The starting design is a 73-residue minibinder that lays three helices against a STAS/SEC14 domain-containing protein from an unclassified Gilvibacter.

Target sequence: MYFEDSSYSDLVLKKISLPYGNFYFLENVVVTEIAQGVTFTLEKARPVIDAALEFYGPDKKLGYVSNRKNNYAVAPQDWLRFFKEREILGAIGLVAYTPIGFTNIILEKLFIRTKIQRFTNLDMAISWTSQQMRAARLIS

Starting design: MSKEDEKEVARLNKAMASGKLSKVETIESAIIINELMYKKAVEDGDESLKKAAGDQIVNLKEFLKEVKEEEAQ

Predicted structure:
């Protein structure tokens, strides 16, 4: 399902709409839906990263949910740079519906040390990711 | 996509998920899957999938080169 059809659609605090995707800021999770056919790069991500830092503050770790309902490309090099250079993400929930989406998740889990969980249901991904942020705050 | 291609994608995804492949073998498998998805996109006239799969093949080939160079060091 798309995010706006989810159980969390009325909990959005800020929405950013760009030509290459929609980005939804919840309490402690950012939900990302990239547009069909896009190559999503760190350069395209920078305005959203900057908006998240401004909105949540630089010291808050966030959950990240990628709802991969659309087919798009993402270079592994870009996320390795993102996760190594910016440790703002405490947990990652990835929702895949296609063989390409599943393949990409396997690669991401192989190279990224942050907790990553695969889902086929968007509400479950948001719920799990949000819970990881609550648990991480209690430990740190 | 042919039934043979569908079985190959499923086999490769299963192999990748098994934890038994090296990093290089995993990336190589992902390239093959994207090549099959590109083929399907061409057959179906699906320009969005064609672009996504095509771009991902290029991305993965560059990444494979980097990983091989790192492992050779």
């Amino acid at each position: 399902m798309y995010f706006e059809d989810s159980s969390y659609s009325d909990l959005v605090l800020k929405k950013i709409s760009l030509p290459y995707g929609n980005f939804y800021f919840l309490e402690n999770v950012v939900v990302t839906e990239i547009a069909q056919g896009v190559t999503f790069t760190l350069e395209k991500a920078r305005p959203v990263i900057d908006a998240a830092l401004e909105f949540y503050g630089p010291d808050k770790k966030l959950g990240y949910v990628s709802n991969r309902k659309n087919n798009y490309a993402v270079a592994p090099q870009d996320w390795l740079r993102f996760f190594k250079e910016r440790e703002i993400l405490g947990a990652i929930g990835l929702v895949a519906y296609t063989p390409i989406g599943f393949t990409n998740i396997i690669l991401e889990k192989l190279f990224i040390r942050t907790k990553i969980q695969r889902f086929t249901n968007l509400d479950m991904a948001i719920s799990w990711t949000s819970q990881q942020m609550r648990a991480a705050r209690l430990i740190s | 996509m042919s039934k043979e291609d569908e079985k190959e994608v499923a086999r490769l995804n299963k192999a990748m998920a098994s934890g038994k492949l090296s990093k290089v073998e995993t990336i190589e498998s992902a390239i093959i899957i994207n090549e099959l998805m590109y083929k399907k996109a061409v057959e179906d006239g699906d320009e969005s999938l064609k672009k996504a799969a095509g771009d991902q093949i290029v991305n993965l080939k560059e990444f494979l080169k980097e990983v091989k160079e790192e492992e050779a060091q």

Binder helices 1 and 2 cover the largely nonpolar helical stretch of the target from P99 to F111. Helix 3 runs past the target's loops at Q36 to T39 and N71 to A75, then reaches target P76, Q77, L80 and F111. Nothing here is measured in a laboratory: structures and outcomes alike are computed predictions. Each mutant is built on, and compared with, the best design so far, called the working design.

The T26->Y + K51->Q mutant seems, by prediction, to bind less strongly than the working design. Binder T26 rests against target L110, while binder K51 only grazes target G37 and T39. The mutant has no reliably modelled placement, so its contacts are unknown. A tyrosine ring may be too large beside the leucine, but the two changes cannot be separated.

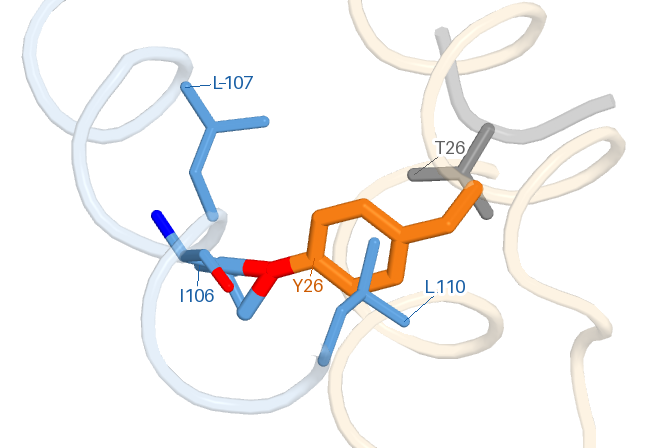
T26->Y beside target I106, L107 and L110, with the old side chain gray, the new one orange and target residues blue. Throughout, dashed lines are the polar contacts of just the one model drawn; only those that persist from model to model count as bonds in the text.

For Q56->K, predicted binding deteriorates sharply. Binder Q56, in helix 3, lies against target A73 and hydrogen-bonds to target N104 and the backbone of V74. With lysine, no trustworthy complex emerges. A glutamine amide can both donate and accept hydrogen bonds, whereas lysine only donates and brings a charge, so it probably cannot satisfy the same partners.

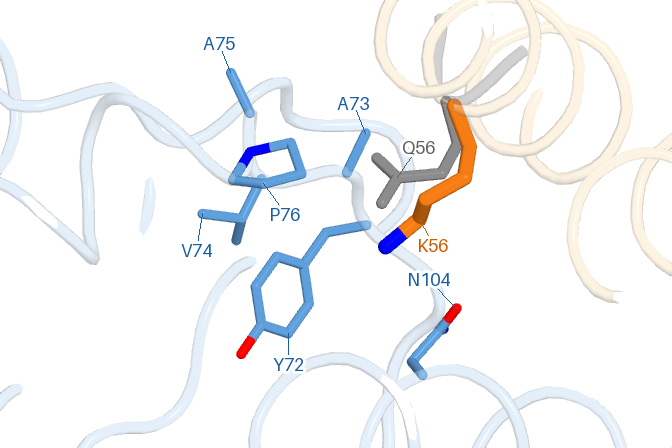
Q56->K among target Y72 to P76 and N104.

If L60->T + E66->M is introduced, binding is expected to stay about the same. Binder position 60 trades its contact with target P76 for a faint one with L107, and M66 only skims target Q77 and L80, where glutamate sat against Q77. Binder K23 and A30 also lose target L110 and L107, respectively. The contacts do not explain why these losses cost so little, and the working design stands.

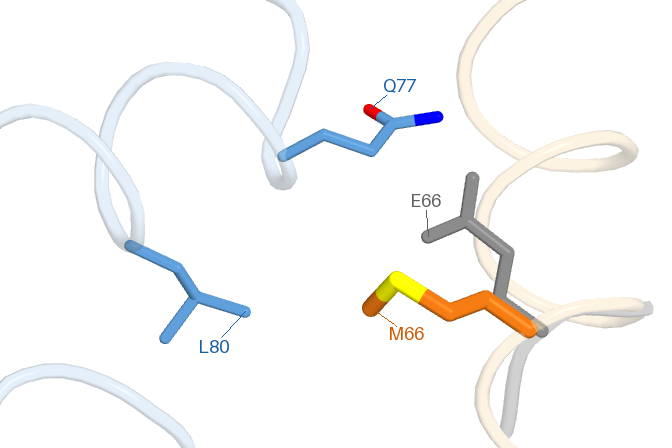
E66->M near target Q77 and L80.

For the N13->H + I33->L mutant, the predicted strength of binding persists. Binder position 13 gives up a hydrogen bond to target T103 and instead lays its ring against target P99 and F102. Binder position 33 loosens its hold on T103, while binder L49 picks up target I100. Gains and losses may cancel, and neither change is kept.

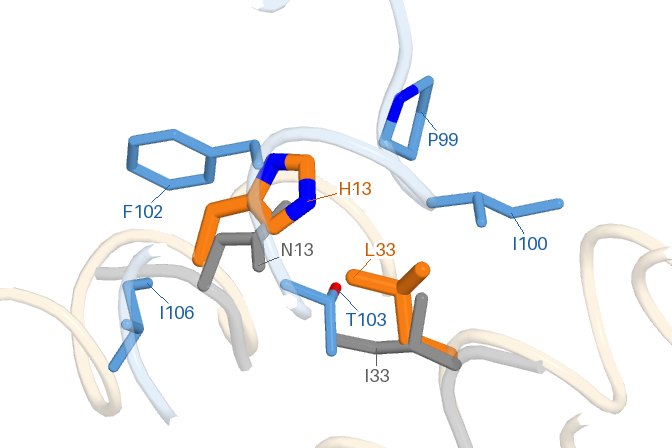
N13->H + I33->L with target P99, I100, F102, T103 and I106.

The S48->N + N59->D mutant looks like a large step backward in the predictions. Binder S48 adjoins target Q36, and binder N59 adjoins target A75. The mutant cannot be placed with confidence. Aspartate may put an unpartnered charge against the target loop, or asparagine may crowd position 48.

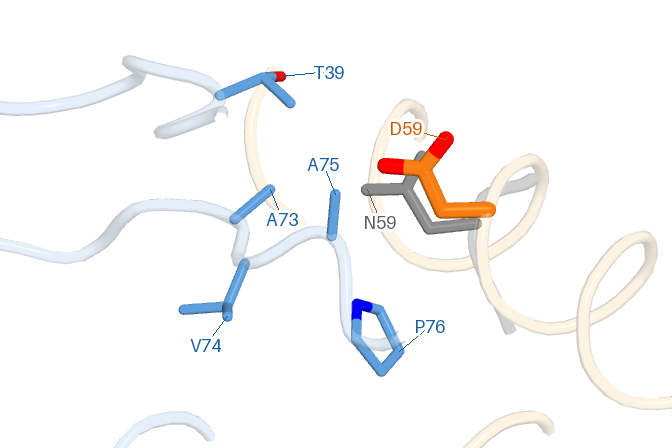
N59->D near target T39 and A73 to P76.

It seems that D55->T + F63->V binds less strongly than the working design, as modelled. Binder D55 hydrogen-bonds to target T39, and the ring of binder F63 nestles among target P76, Q77, L80 and F111. The mutant's position is uncertain. Valine would fill much less of that mostly nonpolar patch, and threonine may be too short to keep the hydrogen bond.

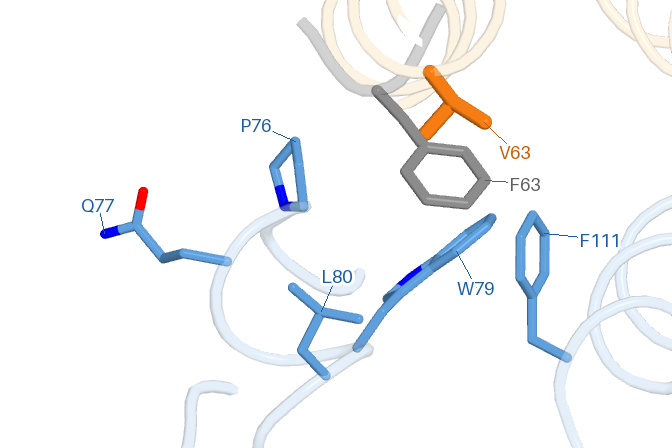
F63->V with target P76, Q77, W79, L80 and F111.

For F63->H + E66->F, computed binding falls steeply. Both binder residues originally meet target Q77, and again no dependable complex results. Histidine keeps a ring at position 63, but a smaller, more polar one that may suit target L80 and F111 poorly. The added bulk at position 66 could also contribute.

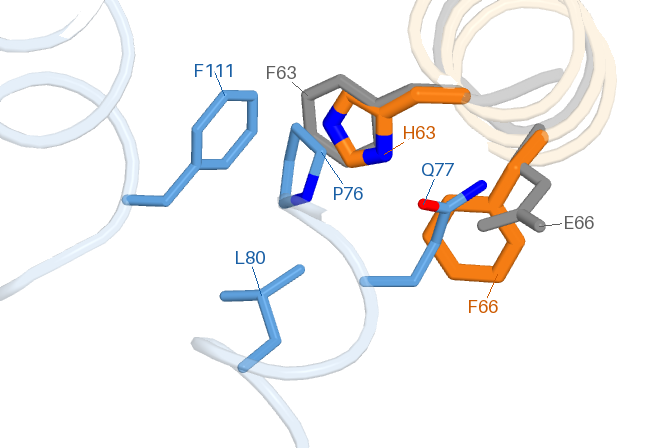
F63->H + E66->F facing target P76, Q77, L80 and F111.

If M16->Y + Q56->S is introduced, binding is predicted to weaken greatly. Binder M16 fits against target T103 and I106, where a rigid ring may be harder to accommodate. Serine is probably too short to reach both hydrogen-bond partners of binder Q56. With no credible arrangement to inspect, either change could be responsible.

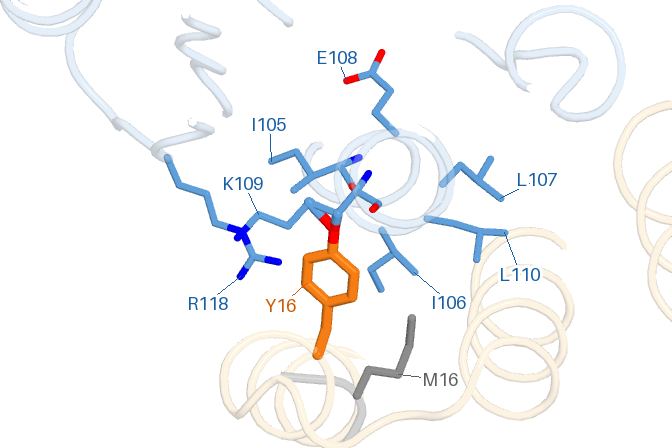
M16->Y beside target I105 to L110 and R118.

For the A53->G + Q56->I mutant, predicted binding strength shrinks. Binder position 53 loses its marginal contact with target I100. Binder I56 still touches target A73, but the hydrogen bonds to V74 and N104 are gone. Together with the lysine and serine mutants, this suggests that the site needs glutamine's reach and amide, although glycine may also loosen helix 3.

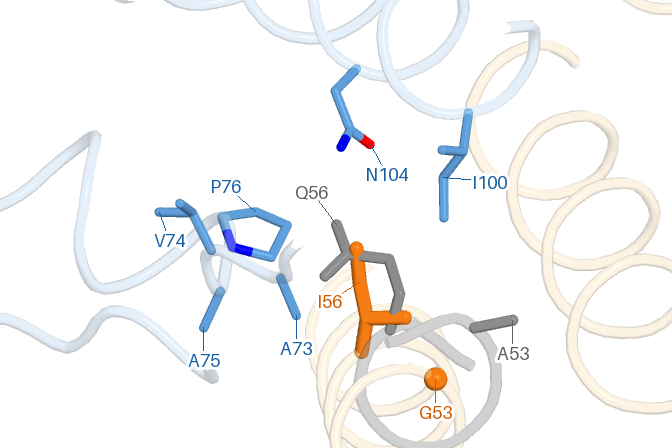
A53->G + Q56->I with target A73 to P76, I100 and N104.

The S48->G mutant looks like an improvement in predicted binding. Serine presses against target Q36, whereas glycine just brushes Q36 and G37. Far away in helix 1, binder A17 gains contact with target F102. Removing the side chain may let the binder settle more comfortably, which would also fit the result with the larger asparagine. This mutant becomes the working design.

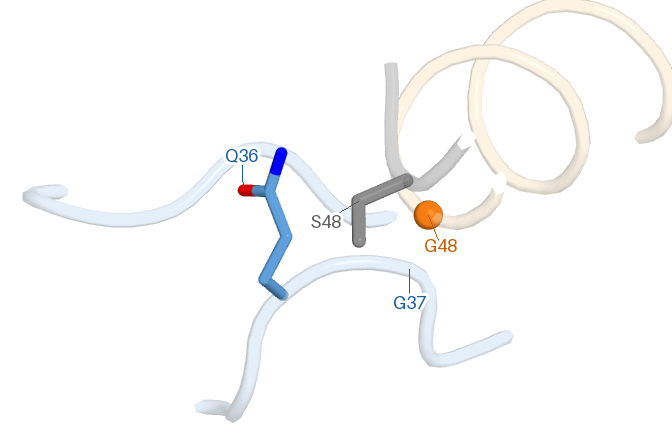
S48->G beside target Q36 and G37.

The K23->F + K51->Y mutant is predicted to bind about as strongly as the working design. Binder F23 covers target L110 as well as the F111 that lysine touches, while Y51 hardly reaches target G37. Binder N13 gains a hydrogen bond to the backbone of target P99, and binder M16 and L49 gain target L107 and I100. However, binder F63 loses target L80, and binder E66 loses Q77. Contact appears to be redistributed without net benefit, and the changes are not carried forward.

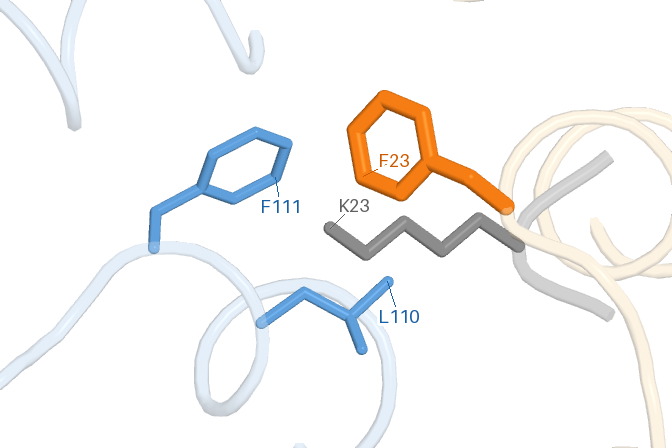
K23->F with target L110 and F111.

For G48->R + L49->F, modelled binding deteriorates. Binder R48 makes only slight contact with target Q36, and F49 meets target N71 as leucine does. In helix 1, binder N13 and A17 both lose target F102. The extra bulk may shift the whole binder, consistent with a preference for a minimal residue at position 48.

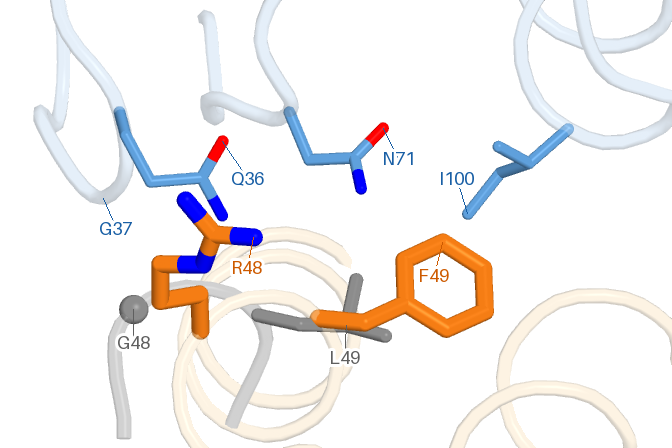
G48->R + L49->F near target Q36, G37, N71 and I100.

If A30->H + L49->F is introduced, binding is expected to weaken substantially. Binder A30, in helix 2, sits against target L107, probably leaving little room for a polar ring. The prediction settles on no reliable complex. Phenylalanine at binder position 49, beside target N71, appears in both this mutant and the previous one, but never alone, so its share is unclear.

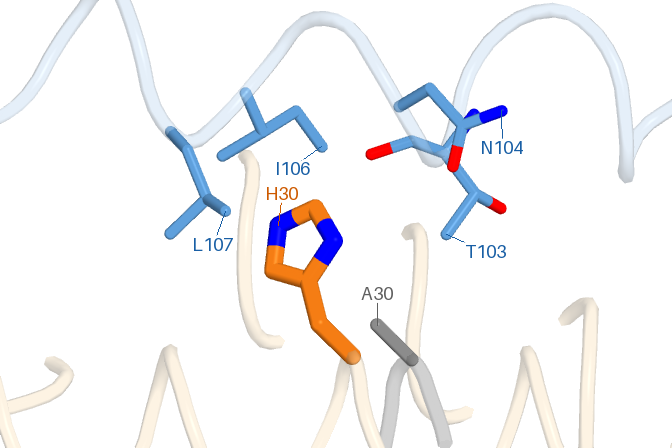
A30->H facing target T103, N104, I106 and L107.

For the A17->E + M37->Q mutant, predicted binding strength grows. Where binder A17 touches target F102, glutamate reaches target I106 and forms a salt bridge with R118. Binder Q37 retains methionine's contact with target I100. The new charge pair is a plausible source of the gain, though neither change is tested alone. Both enter the working design.

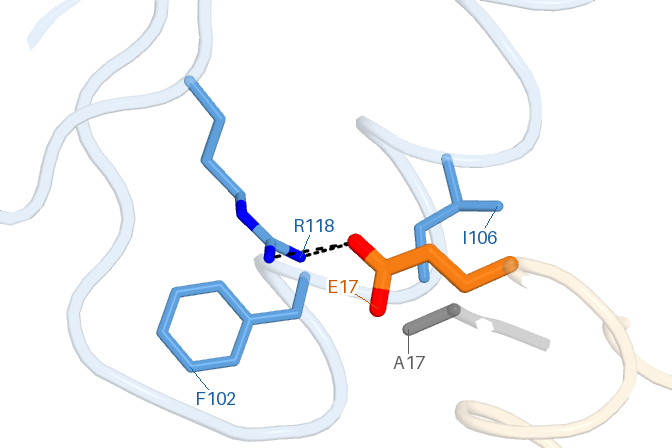
A17->E with target F102, I106 and R118.

The A52->M + F63->Y mutant looks like a major setback in computed binding. Binder M52 extends beyond alanine's partners, target N71 and Y72, to G37, V38 and A73. Binder Y63 keeps target P76 and F111 but loses Q77 and L80. Binder D55 loses its hydrogen bond to target T39, Q37 exchanges target I100 for a hydrogen bond to N71, and binder M16 gains target L107. Methionine may wedge helix 3 out of position despite touching more of the target, and the tyrosine hydroxyl may fit the nonpolar patch badly.

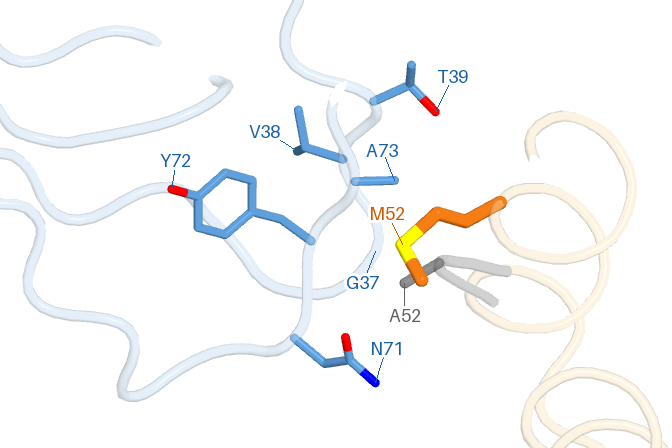
A52->M between target G37 to T39 and N71 to A73.

It seems from the prediction that V9->L + N13->E binds more strongly than the working design. The longer binder L9 turns a glancing contact with target P99 into a firm one. Binder E13 lies along target F102 in place of asparagine's hydrogen bond to T103, a bond that the histidine mutant also gives up without net cost. Binder M16, A30 and I33 gain target F102, T103 and P99, respectively. Helices 1 and 2 thus appear to seat more closely, and both changes are kept.

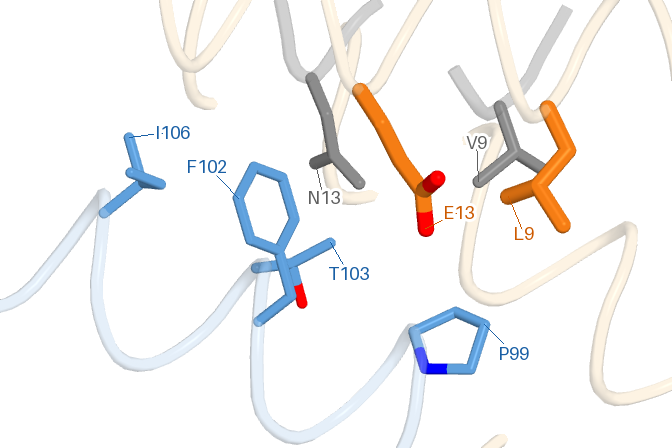
V9->L + N13->E with target P99, F102, T103 and I106.

The best design overall carries V9->L + N13->E + A17->E + M37->Q + S48->G. Its interface is modelled with confidence, and its predicted binding is far better than that of the starting design.

Final design: MSKEDEKELARLEKAMESGKLSKVETIESAIIINELQYKKAVEDGDEGLKKAAGDQIVNLKEFLKEVKEEEAQ

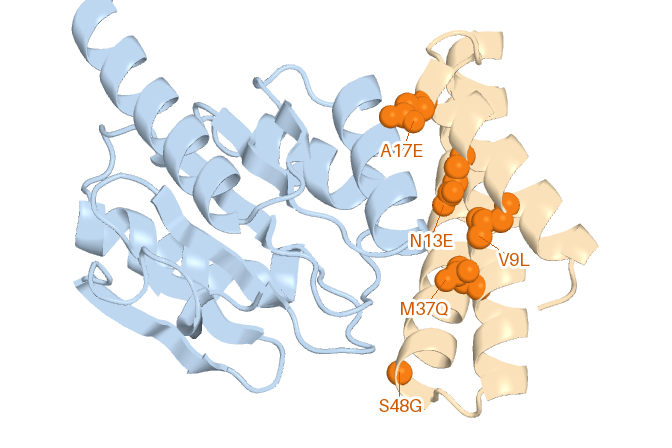
The final complex, with the target pale blue, the binder pale orange and side chains that differ from the start as orange spheres.

Against this target, the predictions favor a helix 3 that keeps glutamine at position 56 for hydrogen bonds to target V74 and N104, and phenylalanine at 63 for the patch around target P76, L80 and F111. Every mutant altering either position fares worse, although only Q56->K is tested alone. The predictions also favor glycine at binder position 48 and, less certainly, retaining binder A52, D55 and N59 along the target loops.

On helices 1 and 2, the favored combination is leucine at 9 against target P99, glutamate at 13 and methionine at 16 along target F102, and glutamate at 17 paired with target R118. Binder positions 23, 33, 37, 51, 60 and 66 each tolerate at least one substitution. Added bulk at binder positions 16, 26, 30, 48, 49 and 52 appears best avoided, with the caution that each of these results comes from paired changes.